The surface covered by this antibody Fv on its target, a rhodanese domain-containing protein, centred on a glutamate-rich helix and extended onto neighbouring strands and loops. All structures and binding outcomes described here were computed, and none was measured.

The target sequence was: MKKSKFLLLIGLGVSMSLSTSLAYAEEAEAYRETKLGLYLSAEEAYELIQEDDSAVLIDVRDPIEIKFTGFAEPTDIHVPWVLADREQFDDKSETWPSKKNTGFESQVKAEIEALDVDQNDPIIVMCRSGATRSAPAVDVITDMGYSEVYSVTDGFEGSKLEDGDSGGVRAKDGWRNSGLPWSYKINPDVVWKPEN

The starting Fv was: VH: QVQLVQSGAEVKKPGASVKVSCKAFGYTFTFRIMHWVRQAPGQGLEWVGWIFPVFGKTRYAQKFQGRVTMTRDTSISTAYMELSRLRSDDTAVYYCARRTDDSRDLYLGYWGQGTMVTVSS VL: DIQMTQSPSSVSASVGDRVTIACQASQSIKDDLNWYQQRPGKAPQLLIYKASSLHSGVPSRFSGSGSGTDFTLTINSLQPEDFATYYCQQYKGYPRTFGGGTKLEIK

The two are predicted to dock like this:
């Protein structure tokens, strides 16, 4: 997959035409850049996990996403980057907004340390689509002193279909659509448990 | 169809270096780790190492550490293995190999045809 | 390194015979073991993965068993095409290591 600059979403329904300052991506959906510039597709991430048993897979999605869309089987750590804020309503998107998991840094640090991850071990961070959440989570982990931290650019669910009766459904690319191991079963030793 | 096509046979003197190439067809080259395995005449298989082409990450068997260098050129979907300070016991067929497409299996399902490297005085 | 010891190094057998090949790991590899068949002048081909799982298209006369350190490949009712060299390979750790091979020859 070619690295591209992410496109700032402007909220128009028009196709994502090429228009960037700072060299933002011209593609339909772009991924956010990270400090290390290390990126993997879901297929590349799985390949590395299979061939390097020191590799660690971190899911940063909301637990409710996992419940209804599935869980990648080799996931080692789950700590959400943001959570749905069910006490608020966003009139523009007509759904609940996200709120920051303010404990993300301390929680993910504790999980990484519990697995005795070396600073040079591969750490792979995955969210829903790769567009917004995995990149900042990668940078937090990088700032802890880890030197090989990857953002998964197509996420667990991948991109939306453009055509037919299934338009808008996330069924293109990503962990699940690439035929990688996943299920609706969760691993209770891995899944995030909020502190209260 | 996945194919791995290797460079031709080489004859080298002790102390020289050899660079074997492996061109990949039928899949996205950067998505898959490429392994190198060798086999001395009449002997068993020996894993040399691997390269992950997306960033050039490598892992080598300790026996070859310091003598082997694996590289790639993603623009032509080609992996390379270079072995330096050759000895007569480096005479072998060198294979590139890739694991199968099946998700959880770590067996090498796709193999190149092999490249004979002969080291003789 | 995890060392893989295969025995015997060679076997002479006849068509129809049952042959057993052993593979021993120097430490536990659980069931992270593959078996390959290599015909003369050809690259190896997978027979068995995960110690006992038969690869697609491999005849049922082949079977694998074992876990931990001791593993066995069994060929029931040998056929002419089964005369080849067989290798076990562990994938529990790095380096990936192979057994020394067992050459199965026609008697």

Residues were numbered sequentially along each chain. In the starting model, all three heavy-chain complementarity-determining regions (CDRs) and the third light-chain CDR met the helix, which presented Glu43, Glu44, Tyr46, Glu47, Leu48, Gln50 and Glu51. Each variant was compared with its parent sequence, the best design at that point.

Mutation of heavy-chain isoleucine 33 to tyrosine, in CDR-H1, appeared to impair predicted binding severely. The isoleucine had lain against target Glu47 and Glu51, with a backbone hydrogen bond to Glu47. The variant could not be placed reliably on the target, perhaps because the ring was too large for this space, and it was set aside.

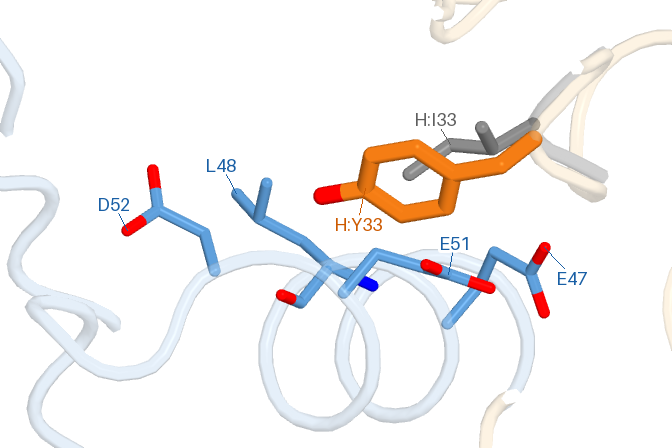
Heavy-chain isoleucine 33 to tyrosine is overlaid on the parent pose, with the old side chain in gray, the new in orange and target Glu47, Leu48, Glu51 and Asp52 in blue. Throughout, dashed lines are the polar contacts of just the one model drawn; only those that persist from model to model count as bonds in the text.

After mutation of heavy-chain phenylalanine 52 to glutamine, in CDR-H2, computed binding was greatly reduced. The ring had covered target Glu44, Glu47 and Leu48, and no dependable binding mode emerged without it. A flexible amide was probably a poor partner for the leucine and the aliphatic stems of the glutamates.

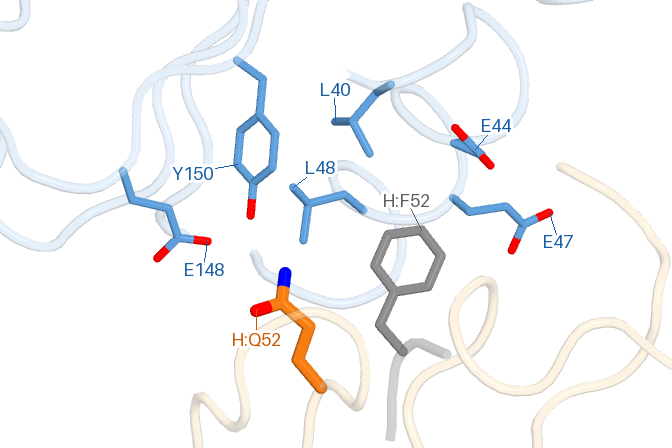
Heavy-chain phenylalanine 52 to glutamine is shown with target Glu44, Glu47, Leu48 and their neighbours.

For light-chain arginine 96 to glycine, in CDR-L3, the predicted consequence was much weaker binding. The arginine had formed a salt bridge with target Glu51. Glycine removed the charge and may also have loosened the loop, although the modelled complex was too uncertain to separate these effects.

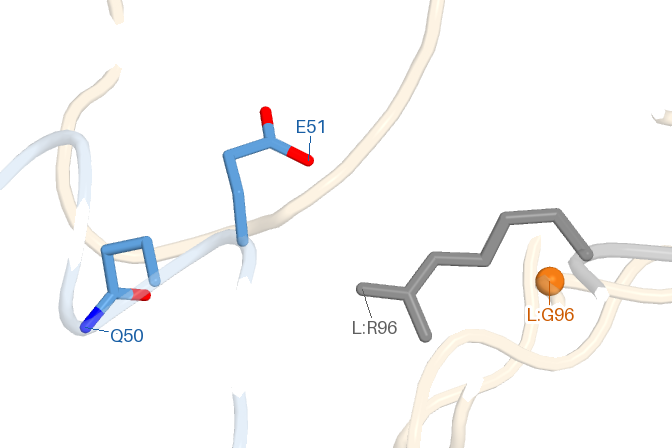
Light-chain arginine 96 to glycine is shown beside target Gln50 and Glu51.

The modelled interface after mutation of heavy-chain leucine 106 to isoleucine, in CDR-H3, was plausibly less stable. Leucine had rested on target Gln50, whereas the variant had no well-defined position. Since these side chains are isomers, the loss suggested a requirement of shape, with branching next to the backbone less easily accommodated.

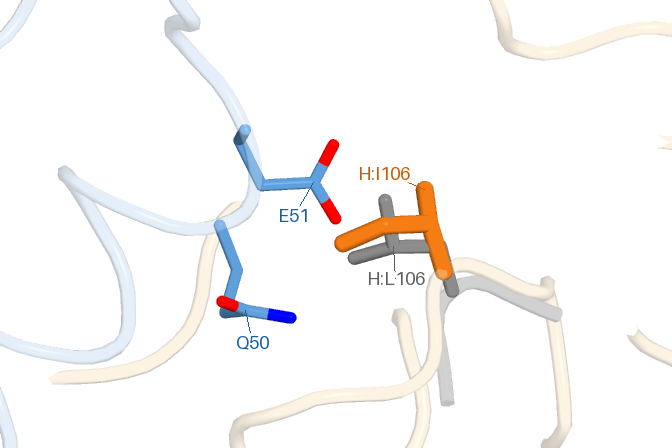
Heavy-chain leucine 106 to isoleucine is superimposed on the parent pose near target Gln50 and Glu51.

Introduced into the parent sequence, the CDR-H3 mutation of heavy-chain serine 103 to leucine produced a large gain in predicted binding. Leucine kept the backbone hydrogen bond and packing that serine had made with target Tyr46, and also reached target Leu180. Elsewhere, heavy-chain Lys57 gained packing against target Glu148. The benefit probably came from burying the hydrophobic patch between helix and loop, and this variant became the parent sequence.

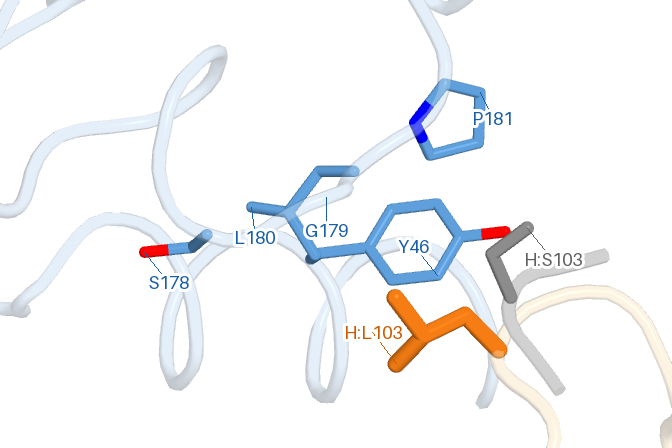
Heavy-chain serine 103 to leucine is shown with target Tyr46, Gly179, Leu180 and Pro181.

Mutating heavy-chain arginine 59 to tyrosine, in CDR-H2, sharply weakened computed binding. In the new parent, the arginine had made salt bridges with target Asp52 and Asp53, just beyond the helix. A neutral tyrosine could not pair with these charges, which may explain why the variant lacked a convincing orientation.

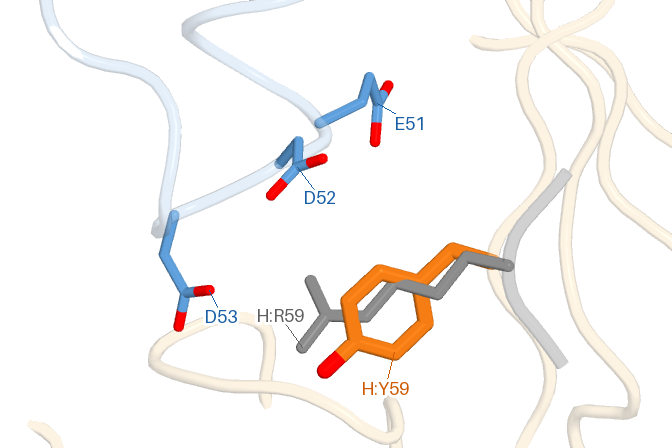
Heavy-chain arginine 59 to tyrosine is overlaid on the parent pose beside target Glu51, Asp52 and Asp53.

Mutation of light-chain tyrosine 94 to lysine, in CDR-L3, appeared to impair predicted binding. Tyrosine had both touched and hydrogen-bonded to target Glu51. Lysine lay along target Gln50, Glu51 and Asp53, bonding to the Gln50 backbone and forming a salt bridge with Asp53. Heavy-chain Leu103 gained contact with target Glu43 but lost its hydrogen bond to Tyr46, while heavy-chain Phe55 and Arg104 parted from target Leu40 and Glu73, respectively. The new charge pair apparently did not repay these losses, and tyrosine was kept.

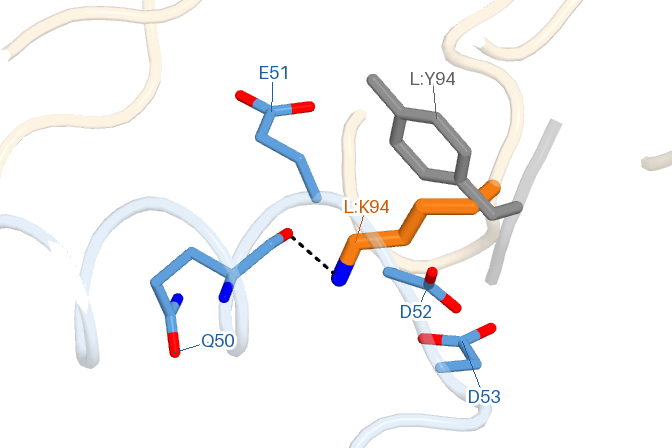
Light-chain tyrosine 94 to lysine is shown with target Gln50, Glu51, Asp52 and Asp53.

After mutation of heavy-chain histidine 35 to aspartate, in CDR-H1, expected binding was far lower. Histidine had hydrogen-bonded to target Glu51. No trustworthy complex was obtained for the variant, but in the parent arrangement aspartate would have faced another carboxylate, making repulsion a likely cause.

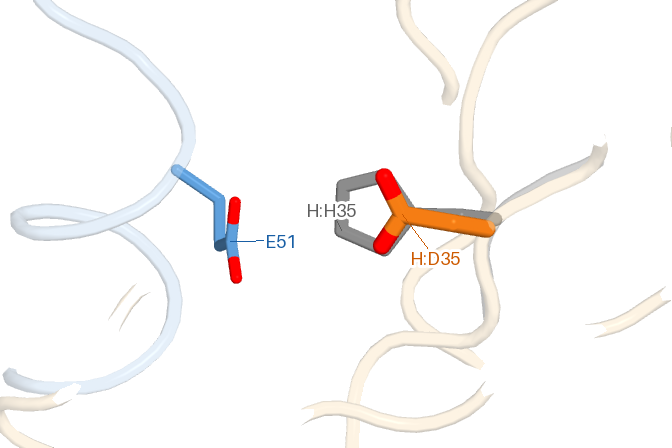
Heavy-chain histidine 35 to aspartate is superimposed on the parent pose next to target Glu51.

For heavy-chain arginine 99 to tyrosine, in CDR-H3, the computed consequence was a steep fall in binding. Arginine had formed salt bridges with both target Glu47 and Glu51, a helical turn apart. The placement of the variant was unresolved, consistent with a need for positive charge between these glutamates.

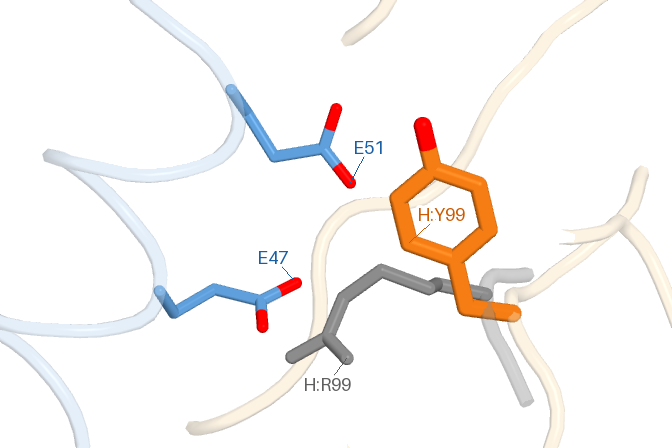
Heavy-chain arginine 99 to tyrosine is overlaid on the parent pose with target Glu47 and Glu51.

The predicted interface after mutation of heavy-chain phenylalanine 52 to asparagine was much less stable. The ring had again spanned target Glu44, Glu47 and Leu48, and its removal left the binding mode in doubt. Together with the glutamine result, this suggested that the site needed a broad nonpolar face that neither amide supplied.

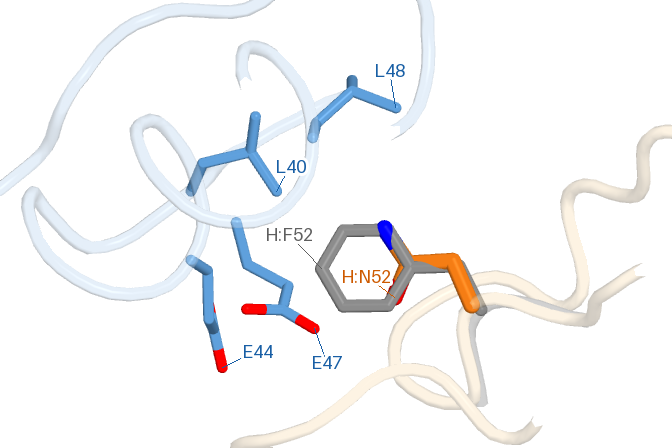
Heavy-chain phenylalanine 52 to asparagine is laid onto the parent pose among target Leu40, Glu44, Glu47 and Leu48.

Introduced into the parent sequence, heavy-chain isoleucine 33 to lysine produced a large loss in modelled binding. The packing of isoleucine against target Glu47 and Glu51 gave way to no reliable arrangement, although a positive charge might have seemed suited to those neighbours. As with tyrosine, the likeliest explanation was the loss of a compact hydrophobic fit.

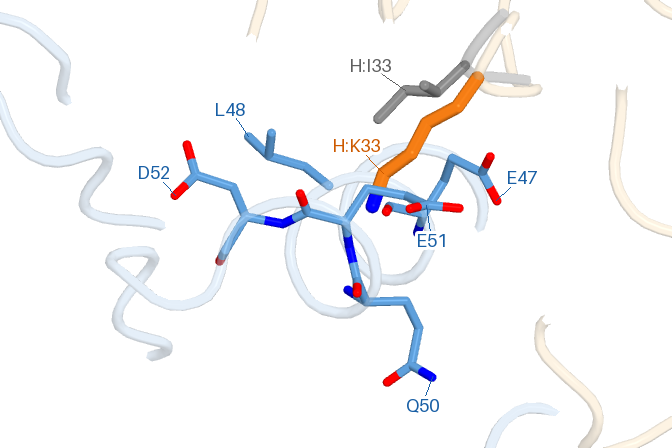
Heavy-chain isoleucine 33 to lysine is overlaid on the parent pose near target Glu47, Leu48, Gln50 and Glu51.

Mutating heavy-chain phenylalanine 55 to valine, in CDR-H2, improved predicted binding. Phenylalanine had touched target Leu38, Tyr39, Leu40 and Tyr150, whereas valine met only Tyr150, and the salt bridge from heavy-chain Arg104 to target Glu73 also disappeared. The contacts therefore did not explain the gain. Valine was carried forward alongside heavy-chain Leu103.

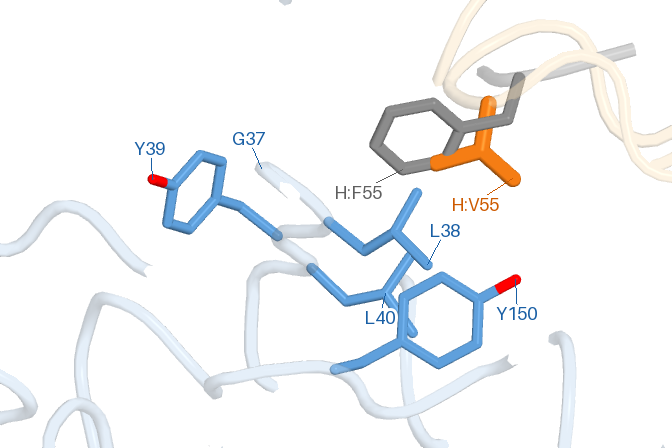
Heavy-chain phenylalanine 55 to valine is shown with target Leu38, Tyr39, Leu40 and Tyr150.

Mutation of heavy-chain arginine 104 to aspartate, in CDR-H3, appeared to impair computed binding greatly. Neither residue made a persistent contact with the target in this background, so direct interactions offered no explanation. The charge reversal may have caused longer-range repulsion from the acidic surface or altered the loop, and arginine was retained.

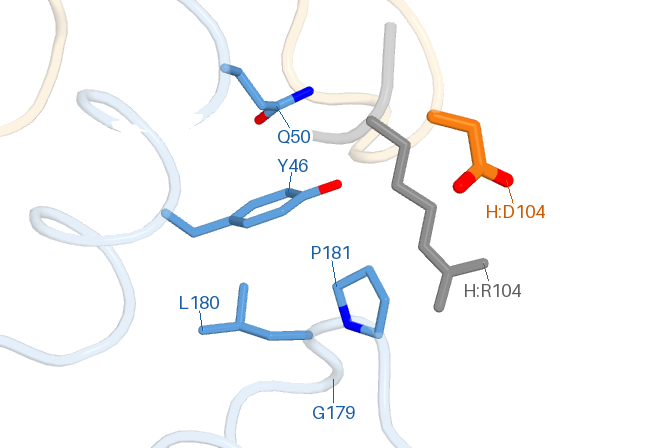
Heavy-chain arginine 104 to aspartate is shown with target Tyr46, Gln50, Gly179, Leu180 and Pro181.

After mutation of heavy-chain phenylalanine 31 to serine, in CDR-H1, predicted binding was improved. Phenylalanine had merely leaned on target Glu44, while serine kept that contact and added a hydrogen bond, plausibly a better match for a carboxylate. Heavy-chain Arg99 also gained packing against target Glu51, and heavy-chain Arg104 bonded to the backbone of target Gly179. Although light-chain Tyr94 lost its hydrogen bond and light-chain Arg96 its salt bridge to target Glu51, the variant became the parent sequence.

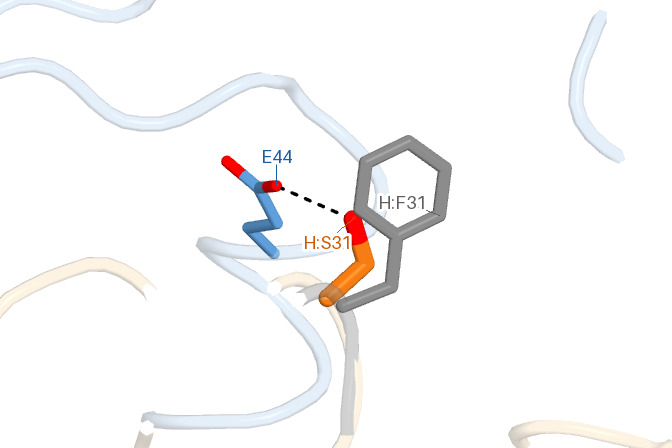
Heavy-chain phenylalanine 31 to serine is shown beside target Glu44.

For heavy-chain serine 31 to aspartate, the modelled consequence was weaker binding. Aspartate still touched target Glu44, but it gave up the hydrogen bond and brought a negative charge close to both Glu43 and Glu44. Small size and polarity thus seemed insufficient when the charge was repulsive, and serine remained.

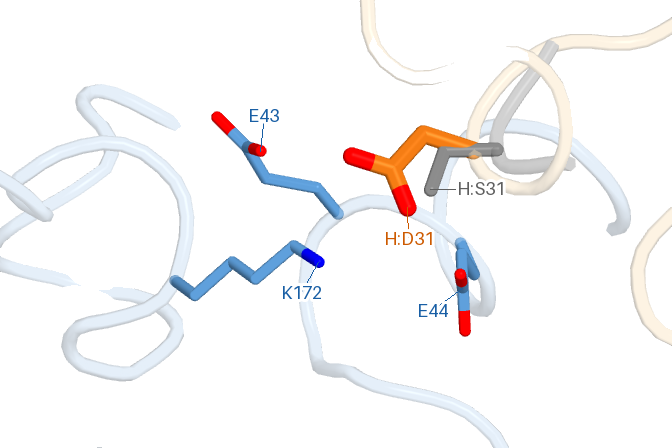
Heavy-chain serine 31 to aspartate is shown with target Glu43, Glu44 and Lys172.

The computed interface after mutation of heavy-chain lysine 57 to valine, in CDR-H2, was plausibly about as stable as before. Lysine had lain against target Leu48 and Glu148 and formed salt bridges with Asp52 and Glu148, whereas valine kept only the packing on Glu148. Heavy-chain Leu103 also lost touch with target Leu180. Neighbours may have compensated, since heavy-chain Arg59 took up a salt bridge with target Glu148, and heavy-chain Trp50 and Val55 reached target Leu48 and Leu38, respectively. The mutation was not carried forward.

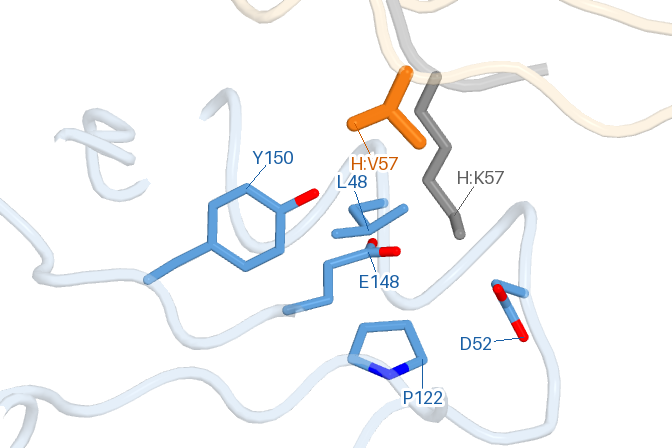
Heavy-chain lysine 57 to valine is shown with target Leu48, Asp52, Pro122, Glu148 and Tyr150.

Introduced into the parent sequence, the CDR-H1 mutation of heavy-chain arginine 32 to phenylalanine produced a large loss in predicted binding. Arginine had packed and paired its charge with target Glu47, but phenylalanine only grazed target Gln50, and the Fv shifted. Light-chain Arg96 regained its salt bridge with target Glu51, while heavy-chain Arg99 lost its hold on that residue and heavy-chain Leu103 left target Glu43. The original charge pair had probably helped to position the Fv along the helix.

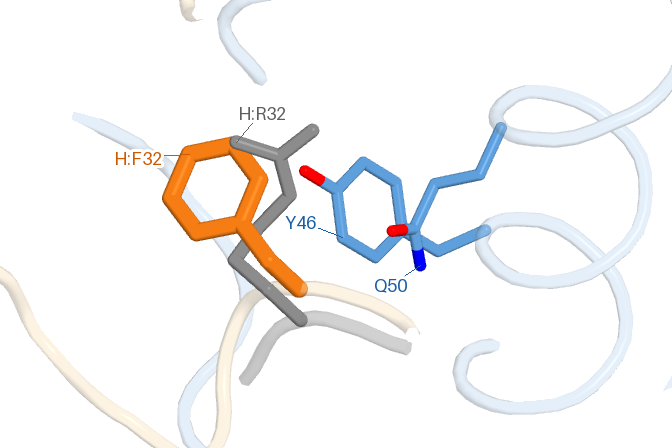
Heavy-chain arginine 32 to phenylalanine is shown near target Tyr46 and Gln50, with the parent Fv laid onto the new pose.

The best design overall combined three heavy-chain mutations: serine 103 to leucine, phenylalanine 55 to valine and phenylalanine 31 to serine. It was predicted to bind far better than the starting Fv, and its interface was modelled with confidence.

Its sequence was: VH: QVQLVQSGAEVKKPGASVKVSCKAFGYTFTSRIMHWVRQAPGQGLEWVGWIFPVVGKTRYAQKFQGRVTMTRDTSISTAYMELSRLRSDDTAVYYCARRTDDLRDLYLGYWGQGTMVTVSS VL: DIQMTQSPSSVSASVGDRVTIACQASQSIKDDLNWYQQRPGKAPQLLIYKASSLHSGVPSRFSGSGSGTDFTLTINSLQPEDFATYYCQQYKGYPRTFGGGTKLEIK

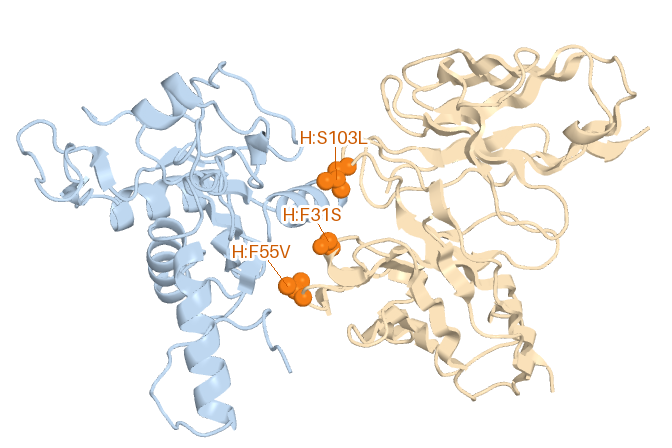
The final complex is shown with the target in pale blue, the Fv in pale orange and the side chains that differ from the start as orange spheres.

Taken together, the predictions favoured a binder that surrounded target Glu47 and Glu51 with positive charges and hydrogen-bond donors, notably heavy-chain Arg32, His35 and Arg99. Arginine was also preferred at heavy-chain positions 59 and 104 and light-chain position 96, although its contacts there varied between models. Heavy-chain Lys57, by contrast, could be exchanged for valine with little effect.

The predictions also favoured closely fitted side chains: a compact isoleucine at heavy-chain position 33, an aromatic ring at heavy-chain 52, leucine at heavy-chain 106 and tyrosine at light-chain 94. The largest computed gain came from leucine at heavy-chain 103, against target Tyr46 and Leu180, with further gains from a small hydrogen-bond donor at heavy-chain 31 and a smaller hydrophobic residue at heavy-chain 55. The models argued against adding aspartate near this acidic surface, replacing the paired arginines with aromatic rings, or trading the central packing residues for amides or lysine, even where a positive charge looked complementary.